Side-chain swaps in a nanobody against a bacterial CSD domain-containing protein

Target, a bacterial cold-shock domain (CSD) protein: MPTGPVAAAPLGACEGTVATFDDPRGLGTVITATGITYPFHCANIADGSRSIEVGAGVRWQVVPGRLGRWEASDIRSSERNPQR

Starting nanobody: AVQLQASGGGFVQPGGSLRLSCAASGFTNDDIVMGWFRQAPGKEREFVSAILLRIGITYYADSVKGRFTISRDNSKNTVYLQMNSLRAEDTATYYCAAGEITPVIDEEYYDYWGQGTQVTVSS

Predicted structure:
């Protein structure tokens, strides 16, 4: 259970990969490099597209979710930098 | 019915190599994780390695990083564990397991388990 700030600093953020995405239902799972998973709803994809590619590198914020489980929110691409 | 068939265990000297394999049948989708756990006598079963079959992402316990490599056969639901630089502490019964993608290090989330295969590292 995270005890520090989740939404503010990189220490509270997670990085990883989109492991699953069920496009018709808008539900997916992100997974960290250590194998910890967080469910997400497509409404939590930060660019508003409501769709995301399985295998994409992402970062997110861990928030309280349904059924007392942690979920991923504010899901953003972790690797795209147009300036480089 | 889902079935897992593990093989490849044996006896090897320290520093040697073995390759384990696990074939899965009966799954209806590729959003599965396949993994290896091991149990030495008198100890709890522990996570060794896992792979997400659809996208190929791999996970390793710290104790085996750099020495073990998990991989999959492109044709279907078969995974391999290449074990190099083996040590006496790697001696254990190795179990192949599979489940839906969820926390990959937690054996509670693996619904299907194969027969163990013994790996013995001894001089």
């Amino acid at each position: 259970m995270p005890t520090g700030p989740v939404a503010a600093a990189p220490l509270g953020a997670c990085e990883g990969t989109v492991a699953t995405f069920d496009d018709p239902r808008g539900l997916g799972t992100v997974i960290t490099a250590t194998g910890i998973t967080y469910p997400f709803h497509c409404a939590n994809i930060a660019d508003g597209s409501r769709s995301i590619e399985v295998g994409a590198g992402v970062r997110w914020q861990v928030v309280p979710g349904r059924l007392g489980r942690w979920e991923a929110s504010d899901i953003r691409s972790s690797e795209r930098n147009p300036q480089r | 019915a889902v079935q897992l068939q593990a093989s490849g265990g044996g006896f090897v000297q320290p520093g040697g190599s073995l390759r384990l394999s696990c074939a899965a049948s009966g799954f209806t989708n590729d959003d599965i994780v396949m993994g290896w756990f091991r149990q030495a006598p008198g100890k709890e079963r522990e996570f060794v390695s896992a792979i997400l079959l659809r996208i190929g992402i791999t996970y390793y316990a710290d104790s085996v990083k750099g020495r073990f490599t998990i991989s999959r056969d492109n044709s279907k639901n078969t995974v391999y564990l290449q074990m190099n630089s083996l040590r006496a502490e790697d001696t254990a019964t190795y179990y192949c397991a599979a489940g839906e993608i969820t926390p990959v290090i937690d054996e509670e989330y693996y619904d299907y388990w194969g027969q163990g295969t013994q790996v013995t590292v001894s001089s």

The site lies mostly on target strands, at T17 to T20, I31, T32, G35 to T37 and G55, with A33, T34 and V54 in loops. The nanobody's CDR1 rests on target T20, its CDR2 reaches T17, I31 to G35, V54 and G55, and its CDR3 meets A19, T20 and G35. Numbering runs sequentially along each chain and follows no antibody scheme.

All structures and binding outcomes here are computed predictions, and none has been measured. Each round alters the current lead, meaning the best design so far.

Round 1. How would binding shift if the binder took on P103D and E107Q? In CDR3, P103 only grazes target G35 and T37, and E107 has no lasting contact. Result: It is predicted to strengthen, and both swaps enter the current lead. D103 lies against target I36 and hydrogen bonds to the backbone and side chain of T37. Q107 makes no stable contact, so D103 is the likelier cause, though neither swap is tested alone.

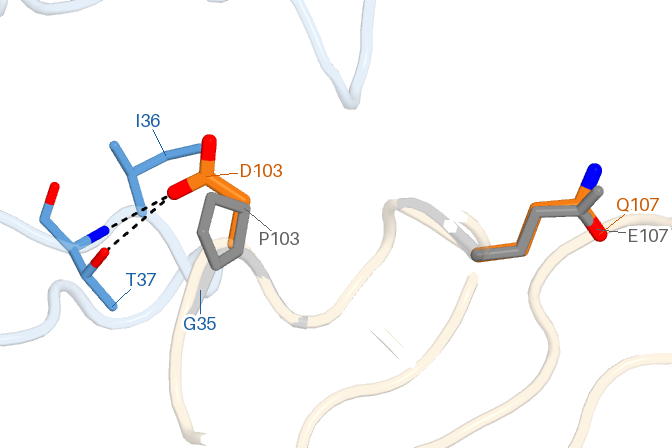
P103D and E107Q near target G35, I36 and T37, with the old binder laid onto the new pose, old side chains gray, new ones orange and target residues blue. The close-ups each come from a single predicted structure, whose polar contacts are dashed; the text follows the consensus of the predictions, so the two can differ.

Round 2. Is the target predicted to be bound less tightly after T102N? Binder T102, in CDR3, brushes target I31, G35 and T37. Result: No, it is predicted to be bound far more tightly, and N102 is carried forward. The asparagine hydrogen bonds to target T37, and binder I101 regains contact with target A19. The longer amide side chain probably reaches the T37 hydroxyl better than threonine does.

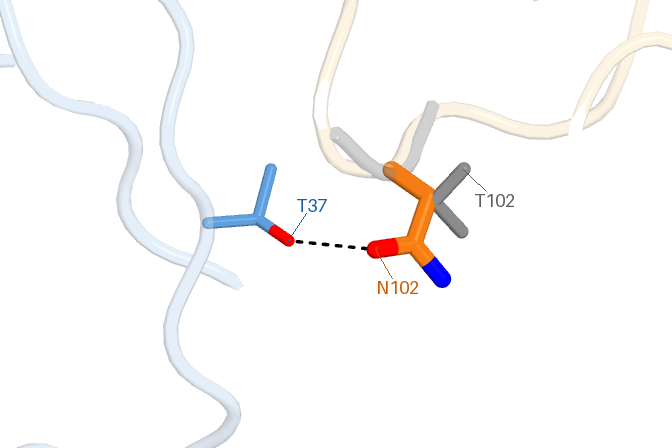
T102N beside target T37.

Round 3. What's the likely effect of N102T with D103M? Both binder residues hydrogen bond to target T37, and D103 also touches I36. Result: A large loss in predicted binding, so the current lead stands. T102 bonds to T37 through its own backbone, M103 turns to target P5, and binder I101 leaves target A19. Losing both side-chain bonds to T37 is a plausible cause, but the two swaps share the blame in unknown proportions.

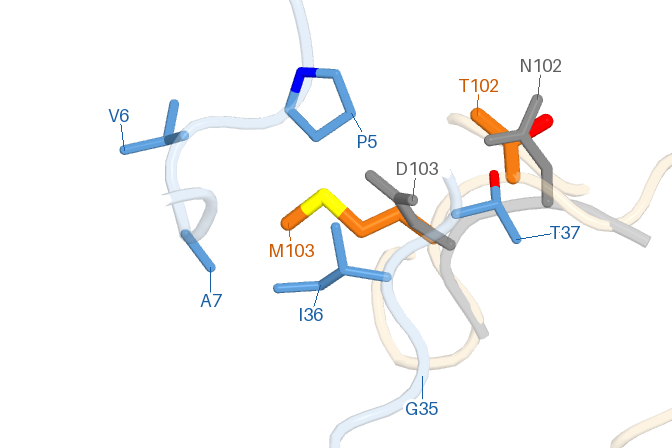
N102T and D103M with target P5 to A7 and G35 to T37.

Round 4. Should I57K be avoided? Binder I57, in CDR2, rests against target T17. Result: Not necessarily; it's predicted to be neutral, and the current lead keeps I57. The lysine only skims T17, and binder Y59 loses its hydrogen bond to the target T32 backbone. This suggests that neither contact is decisive.

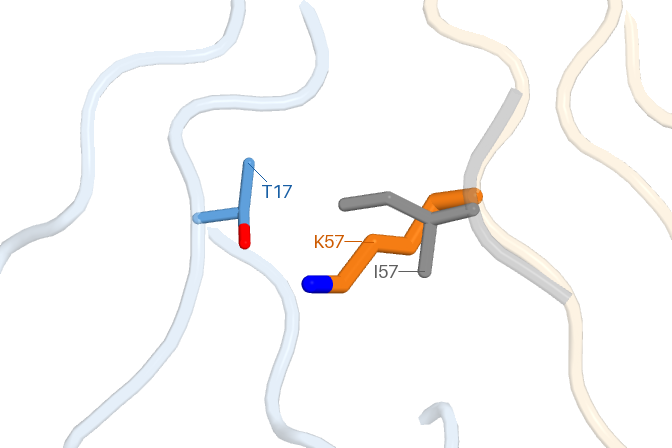
I57K beside target T17.

Round 5. How would binding shift with D31L and N102P? Binder D31, in CDR1, sits against target T20, while N102 hydrogen bonds to target T37. Result: It is expected to weaken greatly, and neither swap is kept. The variant cannot be placed reliably on the target, so no contacts explain the loss. Proline removes the side-chain amide and restricts the backbone, which may distort CDR3, but D31L could also contribute.

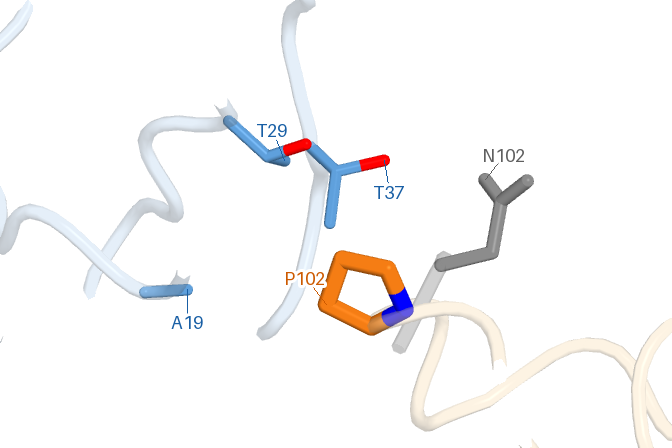
N102P, with the variant laid onto the earlier design's pose, near target A19, T29 and T37.

Round 6. Is the target expected to be bound less tightly after Y59F and N102T? Binder Y59, in CDR2, covers target I31, A33, T34 and G35 and hydrogen bonds to the T32 backbone; N102 bonds to target T37. Result: Yes, predicted binding is weaker, so the pair is dropped. F59 keeps all the packing but lacks the hydroxyl for T32, and T102 merely grazes I31, G35 and T37. Undoing round 2 could explain the loss without any harm from phenylalanine.

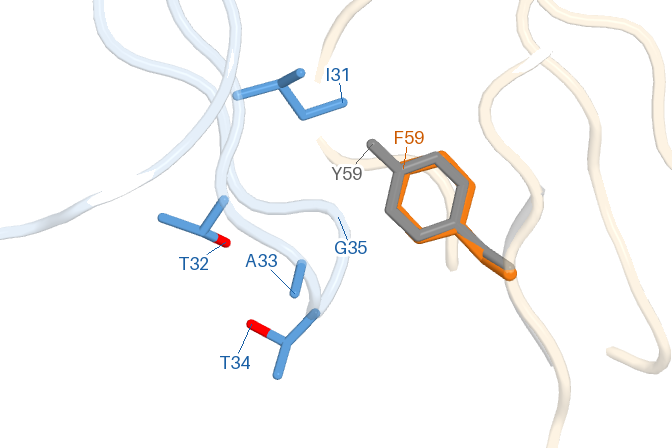
Y59F against target I31 to G35.

Round 7. What's the likely effect of D103P with Q107E? Binder D103 engages target I36 and T37, while Q107 has no regular partner. Result: A large loss in modelled binding, leaving the current lead unchanged. P103 touches T37 without hydrogen bonding, and E107 stays unengaged. Binder N102 also loses its bond to T37, while I55 and V104 stop packing against target G55 and G35, respectively. D103 may therefore help position its neighbors, though both swaps from round 1 are undone together.

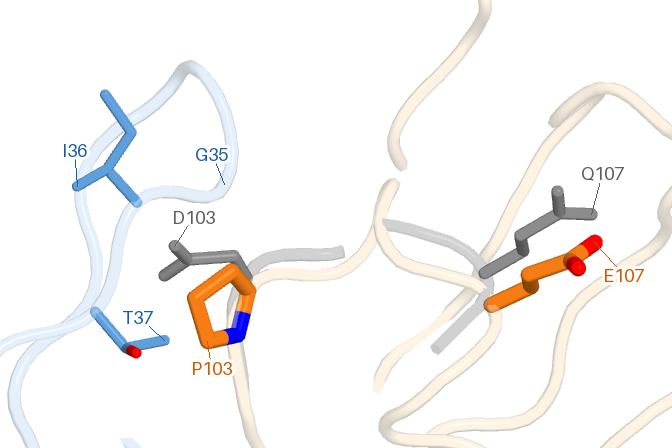
D103P and Q107E with target G35, I36 and T37.

Round 8. Should N102D be avoided? Binder N102 hydrogen bonds to target T37. Result: Yes, predicted binding drops, and N102 stays. The aspartate keeps a bond to T37 and adds a salt bridge to target R69, so the contacts do not explain the loss. Possibly a second negative charge beside binder D103, or the cost of stripping water from it, outweighs the new pairing.

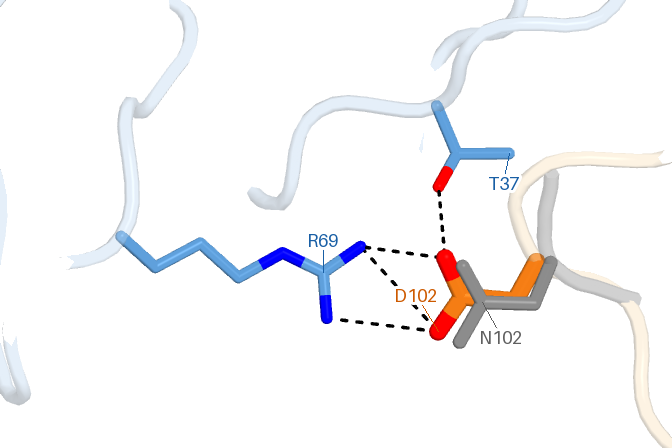
N102D with target T37 and R69.

Round 9. How would binding shift if the binder took on Y59L? Y59 spans target I31, A33, T34 and G35 and bonds to the T32 backbone. Result: It is predicted to weaken sharply, so Y59 remains. Leucine reaches only T34. A broad, flat ring appears to cover this target loop in a way that a shorter, branched side chain cannot, however hydrophobic it is.

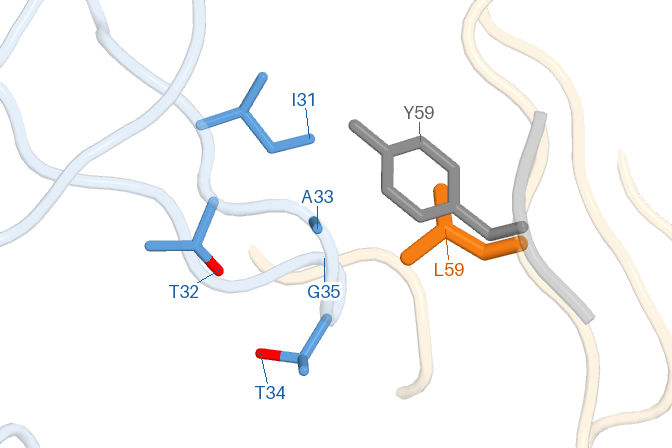
Y59L against target I31 to G35.

Round 10. Is the target predicted to be bound less tightly after N102T and D103K? Both binder side chains bond to target T37, with D103 also against I36. Result: Yes, weaker binding is expected, and the swaps are discarded. K103 still touches I36, but only the backbone of T102 now bonds to T37. Binder Y59 loses target I31, and I101 loses target A19. As in round 3, backbone bonds seem a poor substitute for the asparagine and aspartate pair.

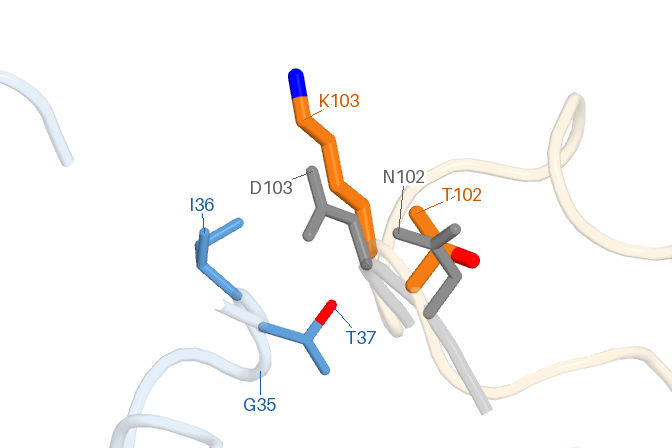
N102T and D103K with target G35, I36 and T37.

Round 11. What's the likely effect of I101L with N102S? In CDR3, I101 lies on target A19 and T20, and N102 bonds to target T37. Result: A loss in computed binding, so the current lead holds. L101 keeps A19 but trades T20 for T37, S102 only brushes G35 and T37, and binder I55 leaves target G55. Serine may be too short to make the bond, though its effect cannot be separated from leucine's.

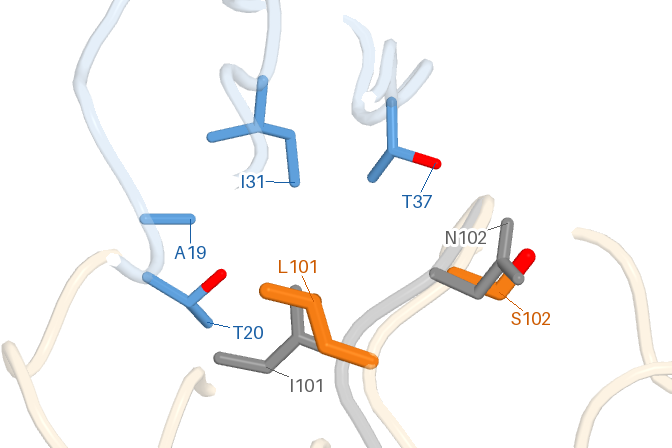
I101L and N102S with target A19, T20, I31 and T37.

Round 12. Should R54G with Y59H be avoided? In CDR2, R54 leans on target V54, while Y59 covers target I31 and A33 to G35 and bonds to T32. Result: Yes, modelled binding drops, and neither swap is adopted. Glycine has no stable contact, H59 keeps the T32 bond but misses A33, and binder I101 loses target A19. Thinner packing at either swapped position could be responsible.

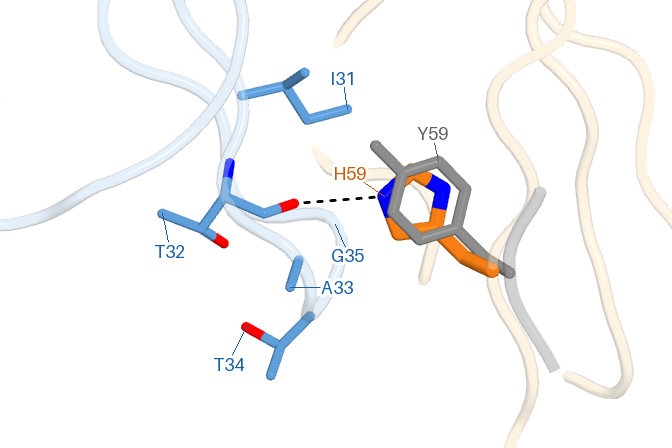
Y59H against target I31 to G35.

Round 13. How would binding shift with D103Y? Binder D103 touches target I36 and hydrogen bonds to the backbone and side chain of T37. Result: It is expected to weaken a great deal, and D103 is retained. Y103 presses on T37 and bonds to it through its own backbone, but the aspartate's bonds and the I36 contact are gone. This spot seems to suit a compact hydrogen-bond acceptor better than a bulky ring.

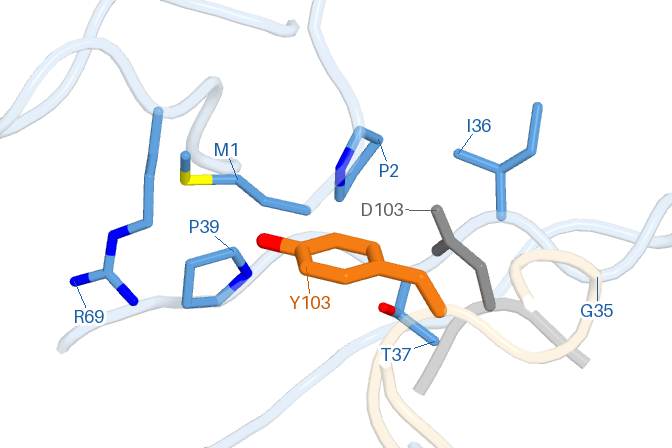
D103Y with target M1, P2, G35 to T37, P39 and R69.

Round 14. Is the target expected to be bound less tightly after R54V? Binder R54 rests on the target's V54. Result: Yes, modelled binding is looser, so arginine stays. The new valine finds no lasting contact, and binder I101 slips off target A19. Arginine's length probably lets it reach a surface that valine, like glycine in round 12, cannot.

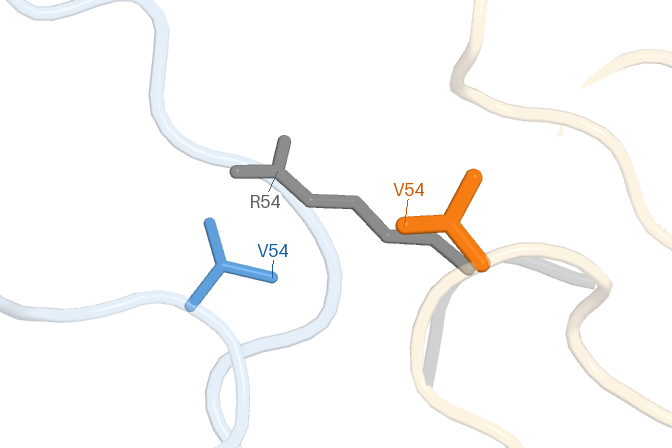
Binder swap R54V beside target V54.

Round 15. What's the likely effect of D103L? Binder D103 combines packing against target I36 with hydrogen bonds to T37. Result: A large loss in predicted binding, and the swap is set aside. Leucine keeps the I36 contact but makes no bond to T37, and binder I101 loses target A19. Because leucine branches much as aspartate does, the comparison points to the polar bonds as the main contribution.

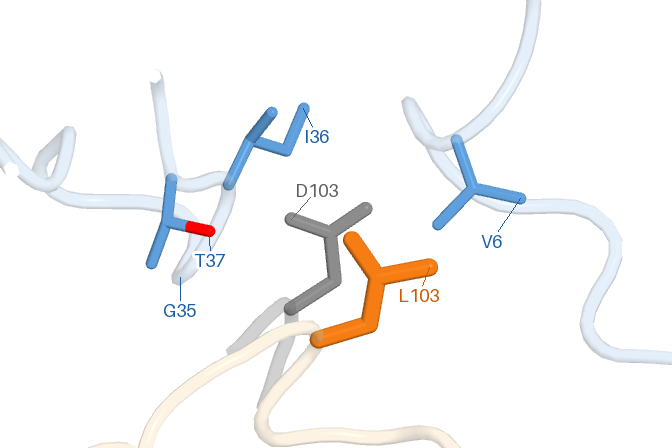
D103L with target V6 and G35 to T37.

Round 16. Should I57L with Y109L be avoided? Binder I57 touches target T17, and Y109, in CDR3, has no persistent contact. Result: No, the pair boosts predicted binding, and both swaps join the current lead. L57 still rests on T17, L109 remains unengaged, and binder Y59 loses its bond to target T32. These contacts do not explain the gain, and neither swap can be credited alone.

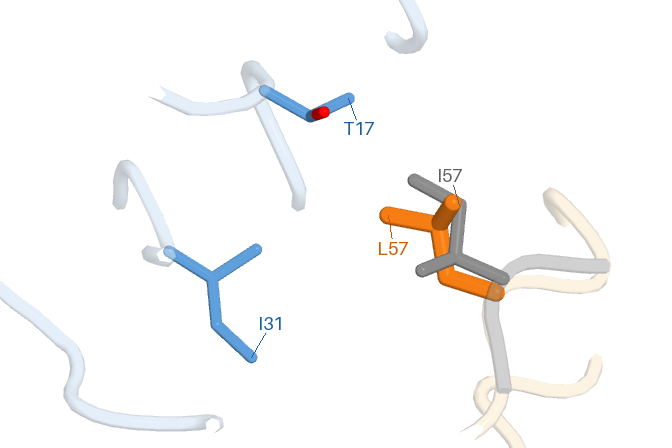
I57L with target T17 and I31.

Round 17. How would binding shift if the binder took on Y59L and N102T? Y59 covers target I31, A33, T34 and G35, and N102 bonds to target T37. Result: It is predicted to weaken, so the current lead is unchanged. L59 keeps only T34, T102 skims G35 and T37, and binder L57 and I101 lose target T17 and A19, respectively. The missing ring and amide probably both matter. The loss is milder than rounds 2 and 9 would suggest, so effects may not simply add.

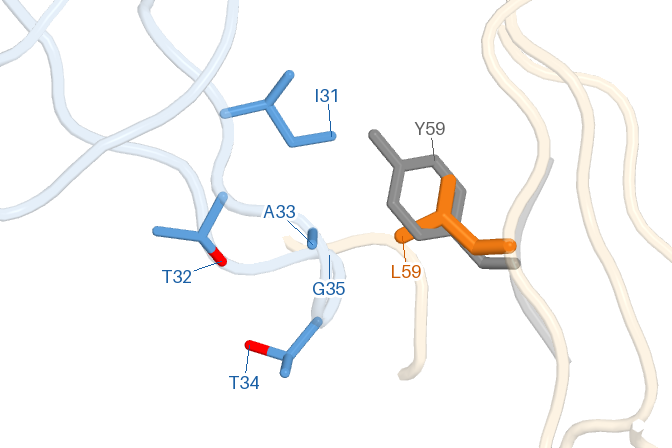
Y59L beside target I31 to G35.

Round 18. Is the target predicted to be bound less tightly after D103S and V104I? Binder D103 engages target I36 and T37, while its CDR3 neighbor V104 lies against target G35 and bonds to it backbone to backbone. Result: Yes, far weaker binding is predicted, and both swaps are dropped. S103 only grazes G35 and T37, and I104 touches target I31 and G35 but loses the backbone bond. Binder N102 now bonds to T37 through its backbone instead, I101 leaves target T20, and Y59 regains its bond to target T32. The hydrogen bonding along this target strand appears disrupted, by either swap or both.

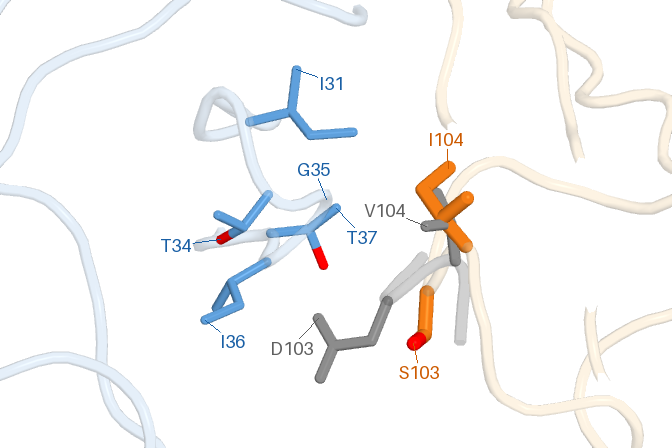
D103S and V104I with target I31 and T34 to T37.

The best design overall is the lead from round 16, carrying I57L, T102N, P103D, E107Q and Y109L. It is predicted to bind far better than the starting nanobody, with moderate confidence in its modelled interface.

Final nanobody: AVQLQASGGGFVQPGGSLRLSCAASGFTNDDIVMGWFRQAPGKEREFVSAILLRIGLTYYADSVKGRFTISRDNSKNTVYLQMNSLRAEDTATYYCAAGEINDVIDQELYDYWGQGTQVTVSS

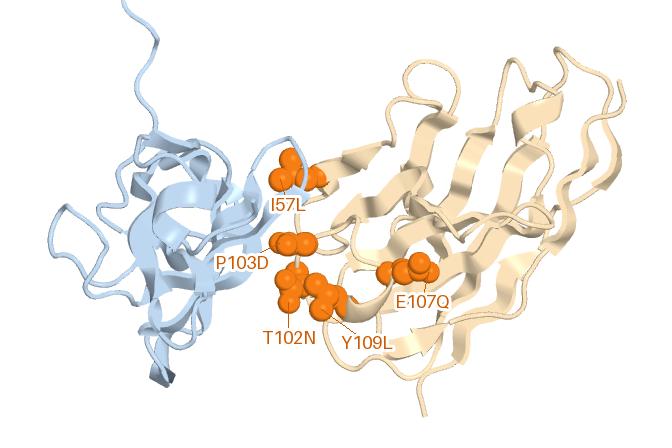
The whole final complex, with the target pale blue, the binder pale orange and side chains that differ from the start as orange spheres.

The predictions favor a binder whose CDR3 hydrogen bonds along target G35 to T37. That means a neutral amide at binder position 102 and an aspartate at 103, both directed at T37, beside the backbone bond from V104 to G35. In CDR2, they favor a broad aromatic ring at 59 over target I31 and A33 to G35, where coverage seems to matter more than the bond to T32. They also favor a long side chain such as arginine at binder position 54.

Binder position 57 looks more tolerant, with leucine favored when paired with L109. Binder D31, I101 and V104 are only ever swapped alongside other residues, so their own preferences remain open. The swaps that the predictions most clearly advise against are threonine or aspartate at 102, leucine or tyrosine at 103, leucine at 59 and valine at 54.